# Swapping side chains on a minibinder for an MpsC domain protein

The target is the Na+-translocating membrane potential-generating system MpsC domain-containing protein from Pleurocapsales, or possibly one domain of it.

Target sequence: MAQNLPTSGQLERNLSQSIQKLYRQELEHSPSKVTCQLFGNQLAIVIEDALTAVEKTLANTEEDSKTVKQLNGAINEAIESKLKTLIEEILAVDVHDILFDSTLKTNRTGAIVTLAQPPQVRNPESIPKNKNGKSNK

Starting minibinder: EEEEELEELKKKLRQALKLAIRDLDDAEKNGGEGPTRDEFIYNAYKIIDFILDAAEEQEEEKKKKKKKKKKKKKKK

The two are predicted to dock like this:
């Protein structure tokens, strides 16, 4: 039986597309770009234009941005729980930790995800390593 | 405390949404930019539903963890 594991690039593209879909389905919003990059046992995610139209409208209306920050935090918390499941399903590894936050000024959401182990791919050497370059086995 | 924090967000959000709808109505009357009133309201409801559903799921997970802790104590 031939091994039909994905490449790391296929996983990264699948994650990016699935995160776009998650935002569209749950929030009626399509980020302009979602970039995913595996490195070692970690995953970096950058979501450009992550703020919803509601958040943008409220930011323009409000003198005090406190409510927009609270709403963004609640959205991010809800997204993070869905994102954990999505990552575990696509990468077929457990997620140990997610650092997830947004900068409202530049309309960007970012995450660093720590995985229990690197995902199984047919091109494991394509996943960038730490500076020591010794994480591979 | 998380329930109280969420209820405070709901109150603040209701007030902010009313002001935003007023501003959208004024902008539409004056040819301004932005979403329509109906688009704004629809999207706001979707976001609120998403947040509330996620909060409910988190509460159910906490109940499951508390039941597991009680079972461990009873074994001792």
């Amino acid at each position: 039986m031939a091994q039909n594991l994905p490449t790391s690039g296929q996983l990264e593209r699948n994650l990016s597309q699935s995160i776009q879909k998650l935002y569209r389905q749950e929030l009626e919003h399509s980020p302009s770009k979602v970039t995913c990059q595996l490195f070692g046992n970690q995953l970096a995610i950058v979501i450009e234009d992550a703020l919803t139209a509601v958040e943008k409208t409220l930011a323009n209306t409000e003198e005090d941005s406190k409510t927009v920050k609270q709403l963004n935090g609640a959205i991010n918390e809800a997204i993070e729980s869905k994102l954990k499941t999505l990552i575990e399903e696509i990468l077929a590894v457990d997620v140990h930790d997610i650092l997830f936050d947004s900068t409202l000024k530049t309309n960007r959401t970012g995450a660093i995800v720590t995985l229990a182990q690197p995902p199984q791919v047919r091109n494991p050497e394509s996943i960038p390593k730490n500076k020591n370059g010794k994480s591979n086995k | 405390e998380e329930e109280e924090e969420l209820e405070e967000l709901k109150k603040k959000l209701r007030q902010a949404l009313k002001l935003a709808i007023r501003d959208l109505d004024d902008a539409e009357k004056n040819g301004g930019e932005g979403p329509t009133r109906d688009e704004f309201i629809y999207n706001a409801y979707k976001i609120i539903d998403f947040i509330l559903d996620a909060a409910e799921e988190q509460e159910e997970e906490k109940k499951k963890k508390k039941k597991k802790k009680k079972k461990k104590k009873k074994k001792k």

Every structure here is predicted, and every verdict on binding is computed from those structures rather than measured.

## 1. p.Leu19Met/p.Ala44Pro

The p.Leu19Met/p.Ala44Pro pair leaves the binder's predicted hold on the target far looser than that of the starting design, our baseline. The binder's Leu19, in helix 1, only grazes target Thr61, while its Ala44, in helix 2, rests against target Val54. After the swaps, the binder cannot be placed reliably. Proline lacks the backbone NH that a helix needs, making it the likelier culprit, though neither swap is tested alone.

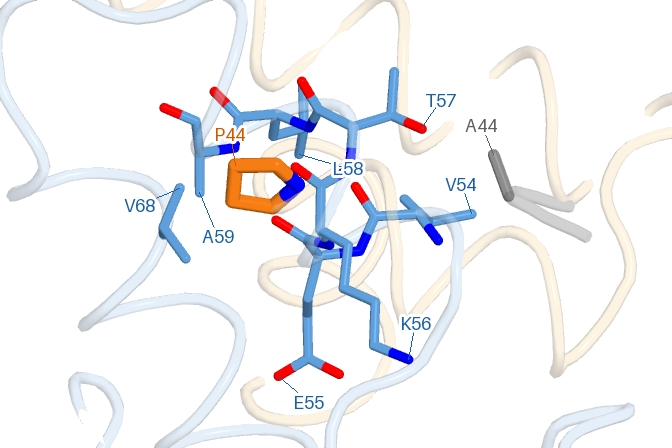
The p.Ala44Pro swap, overlaid on the baseline pose near target Val54, Thr57 and Leu58, with the old side chain gray, the new one orange and target residues blue. The close-ups each come from a single predicted structure, whose polar contacts are dashed; the text follows the consensus of the predictions, so the two can differ.

## 2. p.Tyr42Phe

When p.Tyr42Phe is introduced, the modelled complex is about as tight as before, so the baseline stays. Tyr42, in the binder's helix 2, lies against target Glu28 and hydrogen-bonds to it. Phenylalanine keeps the ring contact but has no hydroxyl to make the bond, which suggests that this bond contributes little.

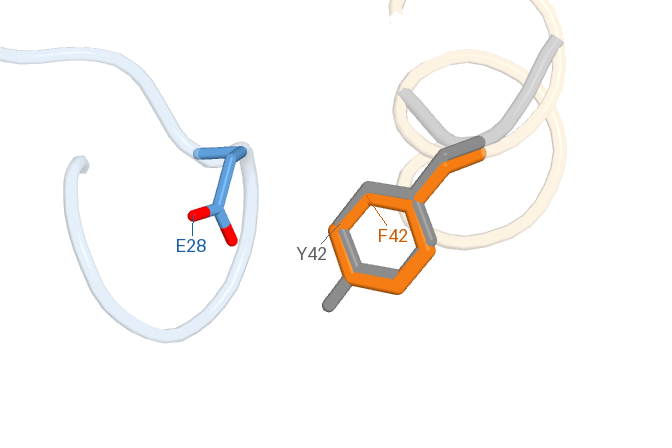
The p.Tyr42Phe swap beside target Glu28.

## 3. p.Lys46Pro

Predicted binding strength for p.Lys46Pro is far lower than for the baseline. Lys46, in the binder's helix 2, leans on target Glu28, forms a salt bridge with it and hydrogen-bonds to the backbone of target Gln25. Proline can make neither polar link and probably distorts the helix too. No trustworthy binding position emerges.

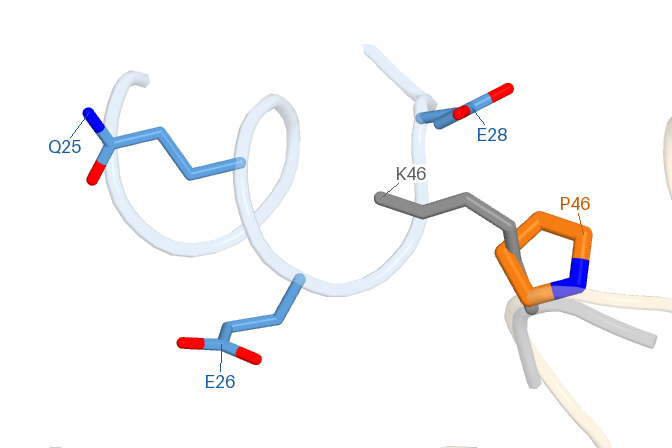
The p.Lys46Pro swap with target Gln25, Glu26 and Glu28.

## 4. p.Phe50Leu

The p.Phe50Leu swap loosens the binder's computed grip. From helix 2, the binder's Phe50 touches target Glu26, Leu27, Ala78, Ile79 and Lys82, bridging separate stretches of the chain. With leucine, the docking becomes uncertain. Leucine is still hydrophobic, so the site seems to need the size or flat shape of the ring as well.

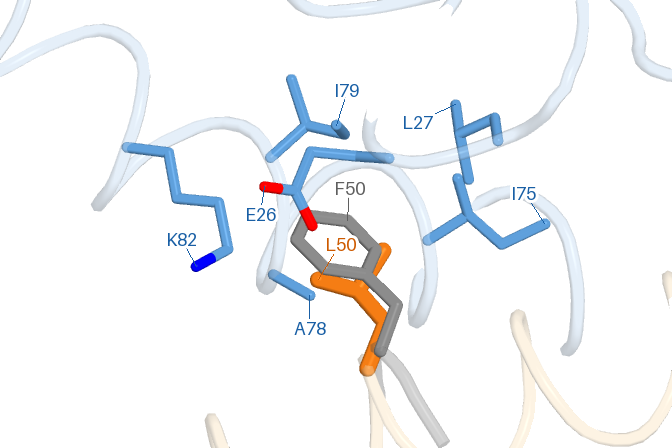
The p.Phe50Leu swap among target Glu26, Leu27, Ala78, Ile79 and Lys82.

## 5. p.Ile51Leu/p.Ala54Met

With p.Ile51Leu/p.Ala54Met, both in helix 2, the predicted complex is weaker. The binder's Leu51 meets target Ala74 and Ile75 just as isoleucine does, and its Met54 keeps alanine's contact with target Ala78 while reaching Lys82. However, binder Lys46 loses its bond to the target's Gln25 backbone and its salt bridge to Glu28. Those losses may outweigh the added contact, but cannot be pinned on either swap.

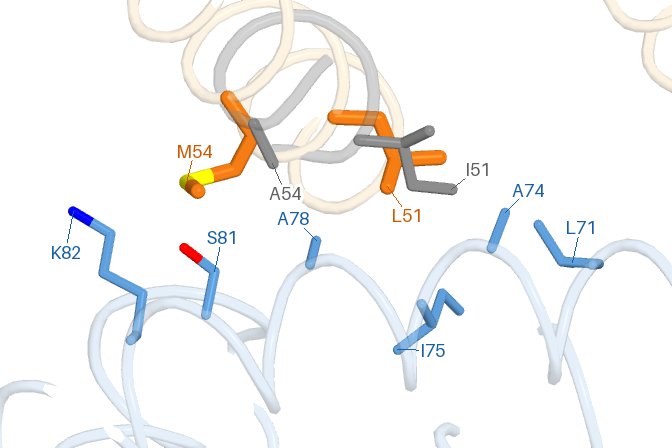
The p.Ile51Leu/p.Ala54Met swaps facing target Ala74, Ile75, Ala78 and Lys82.

## 6. p.Phe40Leu/p.Lys46Ser

Binding strength for p.Phe40Leu/p.Lys46Ser is expected to fall below the baseline's. Phe40, in the binder's helix 2, covers target Val54 and Thr57; leucine keeps both and adds Ala53. Serine at 46, apparently too short for lysine's polar links, merely brushes target Glu26 and Glu28.

Binder Asn43 gains hydrogen bonds to the target backbone at Leu27, Ala53 and Val54, but binder Leu9, Leu24 and Ala44 lose their contacts with target Gln70, Thr57 and Val54, respectively. The new bonds evidently do not cover the losses.

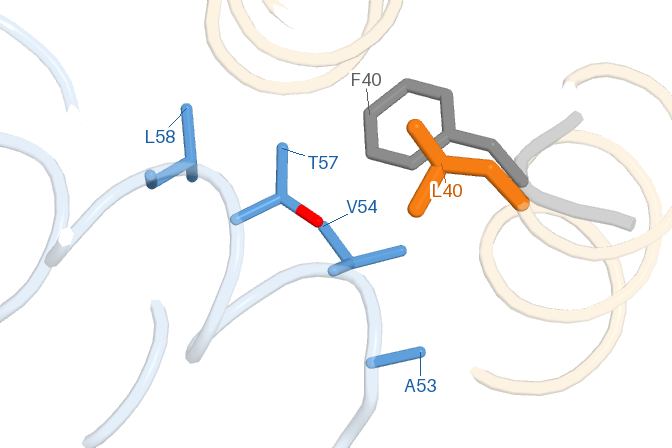
The p.Phe40Leu swap near target Ala53, Val54 and Thr57.

## 7. p.Lys12Tyr/p.Phe40Trp

The p.Lys12Tyr/p.Phe40Trp pair weakens the modelled hold and leaves the binder's position in doubt. Lys12, in the binder's helix 1, sits near target Lys66, so tyrosine removes a possible repulsion between positive charges. Tryptophan at 40 brings a larger ring to the target's Val54 and Thr57. Crowding there is plausible, but either swap could be responsible.

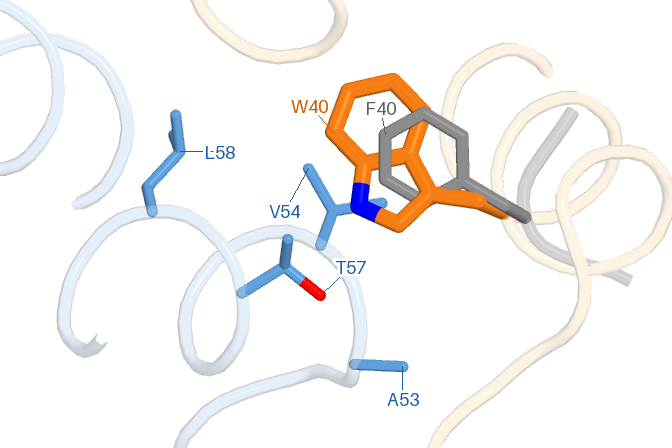
The p.Phe40Trp swap near target Val54, Thr57 and Leu58.

## 8. p.Tyr42Asn/p.Phe50Asn

When p.Tyr42Asn/p.Phe50Asn is introduced, the computed complex is far weaker, with no dependable docking. The binder gives up the ring beside target Glu28 and the ring against target Leu27, Ala78 and Ile79. Small, polar asparagine is a poor match for that second, greasy patch. Since even leucine falls short at 50, that position is the stronger suspect.

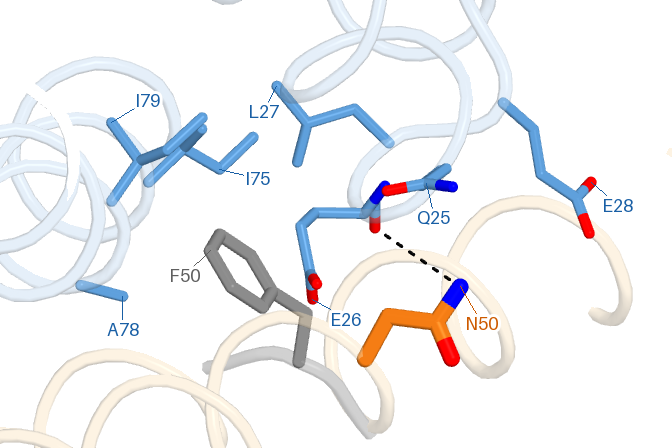
The p.Phe50Asn swap among target Glu26, Leu27, Ala78 and Ile79.

## 9. p.Ala20Gln

Predicted affinity for p.Ala20Gln is far below the baseline's. Ala20, in the binder's helix 1, sets its methyl group against target Thr61. With glutamine, the binder finds no convincing placement. The helix probably passes too close to the target here to accommodate a longer side chain.

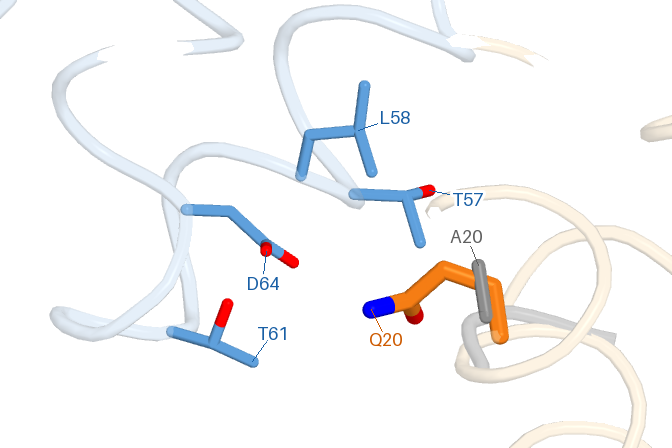
The p.Ala20Gln swap near target Thr57, Leu58, Thr61 and Asp64.

## 10. p.Leu24His

The p.Leu24His swap makes the predicted hold far tighter, and this design becomes the baseline. Leu24, in the binder's helix 1, presses against target Thr57, whereas the more polar histidine only skims it. Nearby, binder Leu19 now meets target Thr67 and Ala20 meets target Leu58, while binder Asp23 comes close to the like-charged target Asp64. Binder Leu9, Leu13 and Tyr42 ease away from target Gln70, Leu71 and Glu28, respectively.

Histidine's own contact does not explain the gain. The wider changes suggest that helix 1 settles into a different, better-fitting position.

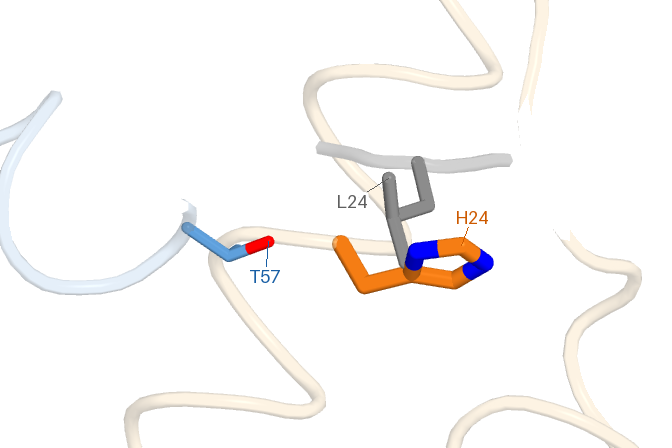
The p.Leu24His swap beside target Thr57.

## 11. p.Phe40Tyr

With p.Phe40Tyr, the modelled complex is far weaker than the new baseline, and its arrangement is unclear. The only addition is a hydroxyl on the binder ring that covers target Val54 and Thr57. There may be no room for it, or it may be buried without a hydrogen-bond partner.

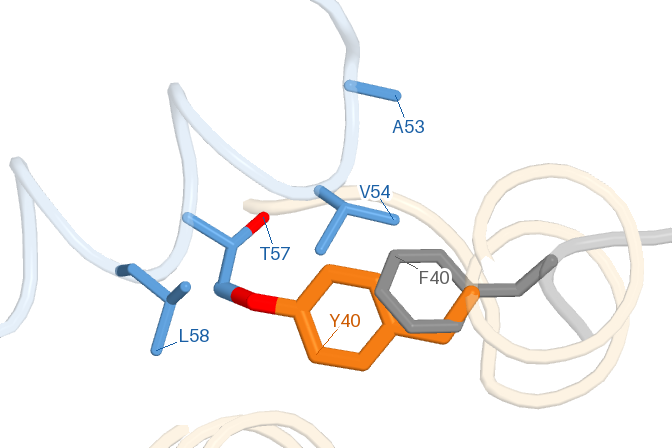
The p.Phe40Tyr swap near target Ala53, Val54, Thr57 and Leu58.

## 12. p.Ala20Lys

Computed binding strength for p.Ala20Lys is far lower than for the baseline. The binder's Ala20 now nestles against target Leu58, and lysine brings a long, charged chain to that hydrophobic spot. As with glutamine, no reliable complex is predicted, again pointing to a lack of space.

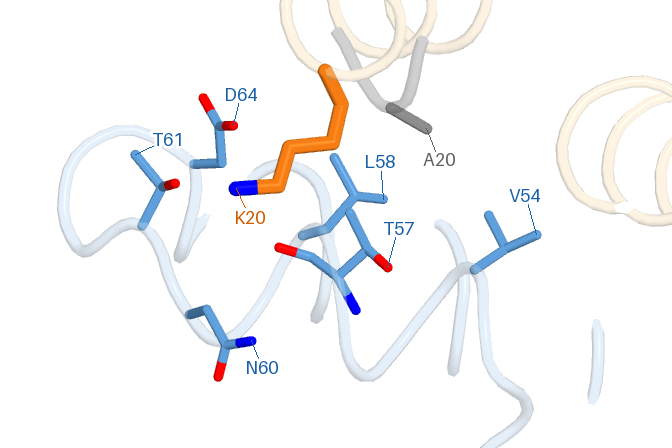
The p.Ala20Lys swap, overlaid on the baseline pose near target Leu58, Thr61 and Asp64.

## 13. p.Ala20Ile/p.Phe50Asn

The p.Ala20Ile/p.Phe50Asn pair leaves the expected grip far looser and the binder's placement unresolved. Isoleucine adds branched bulk opposite target Leu58, while asparagine removes the ring that spans target Leu27, Ala78 and Ile79. Both binder positions have already proved sensitive, so this design cannot tell us whether isoleucine alone would fit.

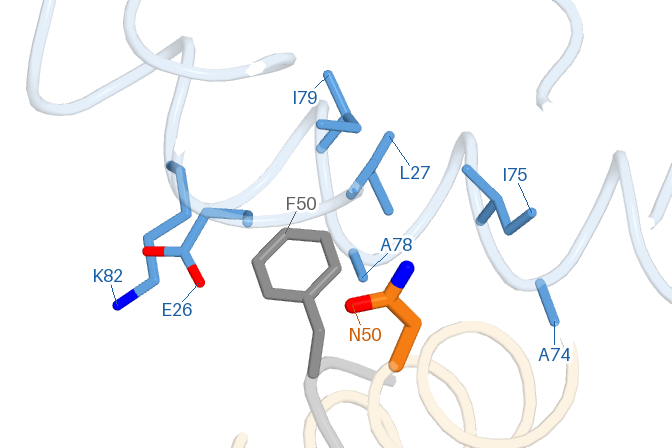
The p.Phe50Asn swap, overlaid on the baseline pose among target Leu27, Ala78, Ile79 and Lys82.

## 14. p.Tyr42Lys/p.Ala54Phe

When p.Tyr42Lys/p.Ala54Phe is introduced, the predicted complex is tighter, and both swaps join the baseline. The binder's Tyr42 by now hardly reaches target Glu28, and lysine makes no lasting contact. At binder position 54, alanine touches only target Ala78, whereas phenylalanine spreads across Glu77, Ala78 and Ser81. Binder Asn43 gains a hydrogen bond to the target's Leu27 backbone, though binder Glu57 loses its salt bridge to target Lys82.

The ring's broader cover of the target helix is a likely source of the gain, but neither swap is tested separately.

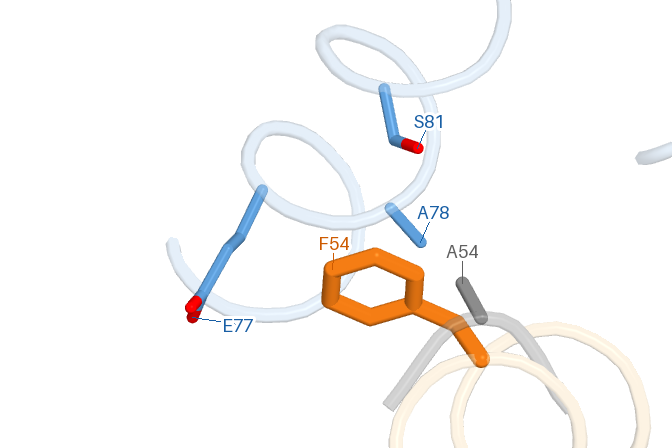
The p.Ala54Phe swap against target Glu77, Ala78 and Ser81.

## 15. p.Ala27Gln

Modelled binding strength for p.Ala27Gln is roughly level with the baseline, and the swap is not kept. Ala27, in the binder's helix 1, has no regular target partner. Glutamine reaches target Thr57, hydrogen-bonding to its backbone and to target Asn60, while binder Asp23 settles against target Thr61. Such bonds may do little more than replace those these groups would make with water.

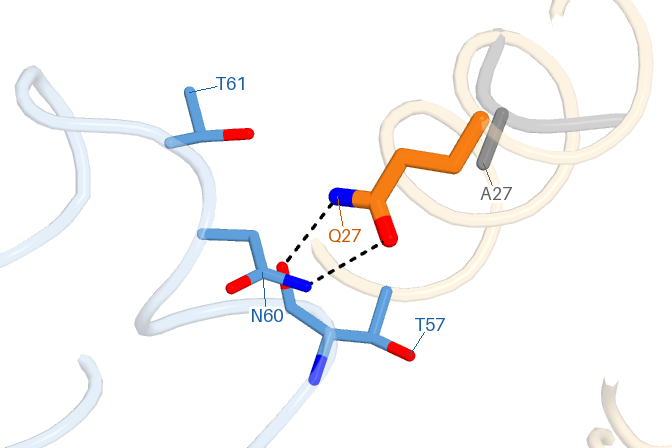
The p.Ala27Gln swap with target Thr57, Asn60 and Thr61.

## 16. p.Phe40Leu/p.Ile51Met

The p.Phe40Leu/p.Ile51Met pair loosens the computed hold by a large margin. Binder Leu40 again adds target Ala53 to Val54 and Thr57, and binder Met51 adds target Ala78 to Ala74 and Ile75. Binder Pro35 and Asn43 also meet target Ala53, with Asn43 bonding to its backbone. These contacts do not explain the drop, although both designs with leucine at 40 fare worse than their baselines.

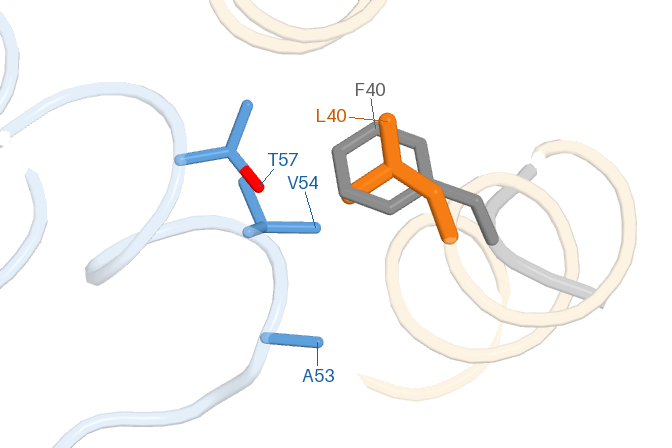
The p.Phe40Leu swap with target Ala53, Val54 and Thr57.

## 17. p.Ala44Gln/p.Lys46Met

With p.Ala44Gln/p.Lys46Met, the predicted complex is far weaker. Binder Ala44 is only just in touch with target Val54, and glutamine makes fuller contact, though it brings a polar group to a hydrophobic residue. Binder Met46 still lies along target Glu28 but, lacking lysine's amino group, loses the bond to the target's Gln25 backbone. Either change could be costly.

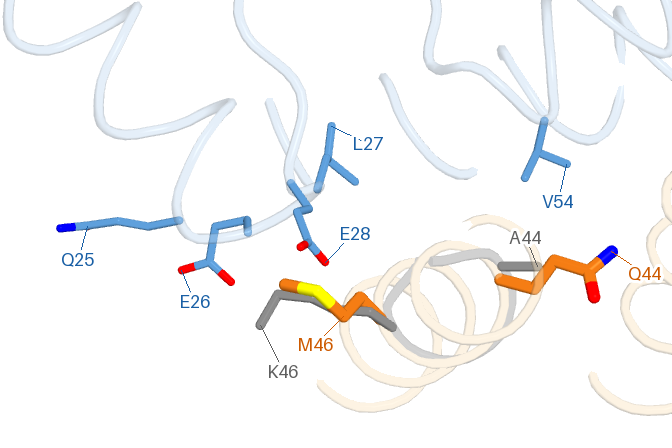
The p.Ala44Gln/p.Lys46Met swaps near target Gln25, Glu28 and Val54.

## 18. p.Ala20Trp

Expected affinity for p.Ala20Trp is far lower than for the baseline. Where alanine touches only target Leu58, tryptophan also reaches Val54 and Leu71, and binder Pro35 picks up target Ala53. But binder Leu19 leaves target Asp64 and Thr67, and binder Ile51 leaves target Ile75. The big ring appears to make room by levering its neighbours off the target.

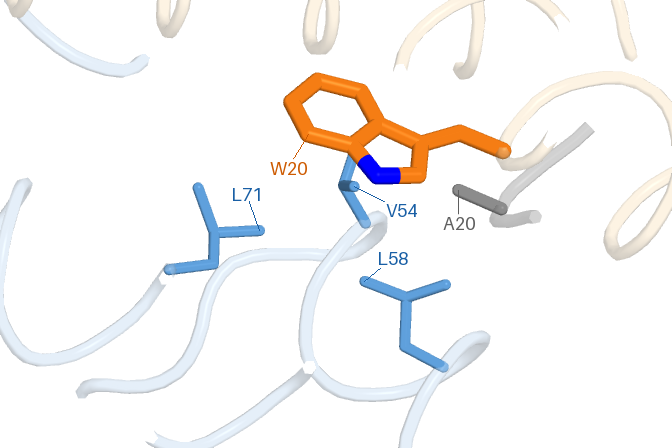
The p.Ala20Trp swap among target Val54, Leu58 and Leu71.

## What this target wants

The best design is number 14, carrying p.Leu24His/p.Tyr42Lys/p.Ala54Phe. It has a confidently modelled interface and is predicted to bind far more tightly than the starting design.

Final minibinder: EEEEELEELKKKLRQALKLAIRDHDDAEKNGGEGPTRDEFIKNAYKIIDFILDFAEEQEEEKKKKKKKKKKKKKKK

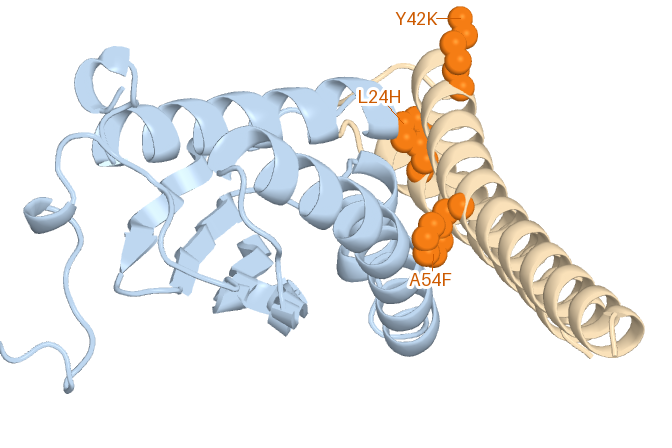
The final complex, with the target pale blue, the binder pale orange and the side chains that differ from the start as orange spheres.

Along the binder's helix 2, the predictions favor a hydrophobic strip. Phe40 covers target Val54 and Thr57, Ile47 meets target Leu27, Thr52, Val54 and Ile75, and Ile51 meets target Ala74 and Ile75. Phe50 fills the patch around target Leu27, Ala78 and Ile79, and Phe54, introduced together with Lys42, extends the strip to target Ser81. Binder Asn43 and Lys46 add hydrogen bonds to the target backbone at Leu27 and Gln25, and every design that replaces Lys46 scores worse.

On the binder's helix 1, they favor tiny Ala20 against target Leu58, and histidine over leucine at 24. Binder Leu19 rests on target Asp64 and Thr67, Arg22 forms a salt bridge with target Asp64, and Asp23 hydrogen-bonds to target Thr61.

The predictions argue against anything larger than alanine at binder position 20, replacing the phenylalanine at 40 or 50, and proline within helix 2. Extra contacts alone are a poor guide: a swap needs to leave the rest of the interface well seated.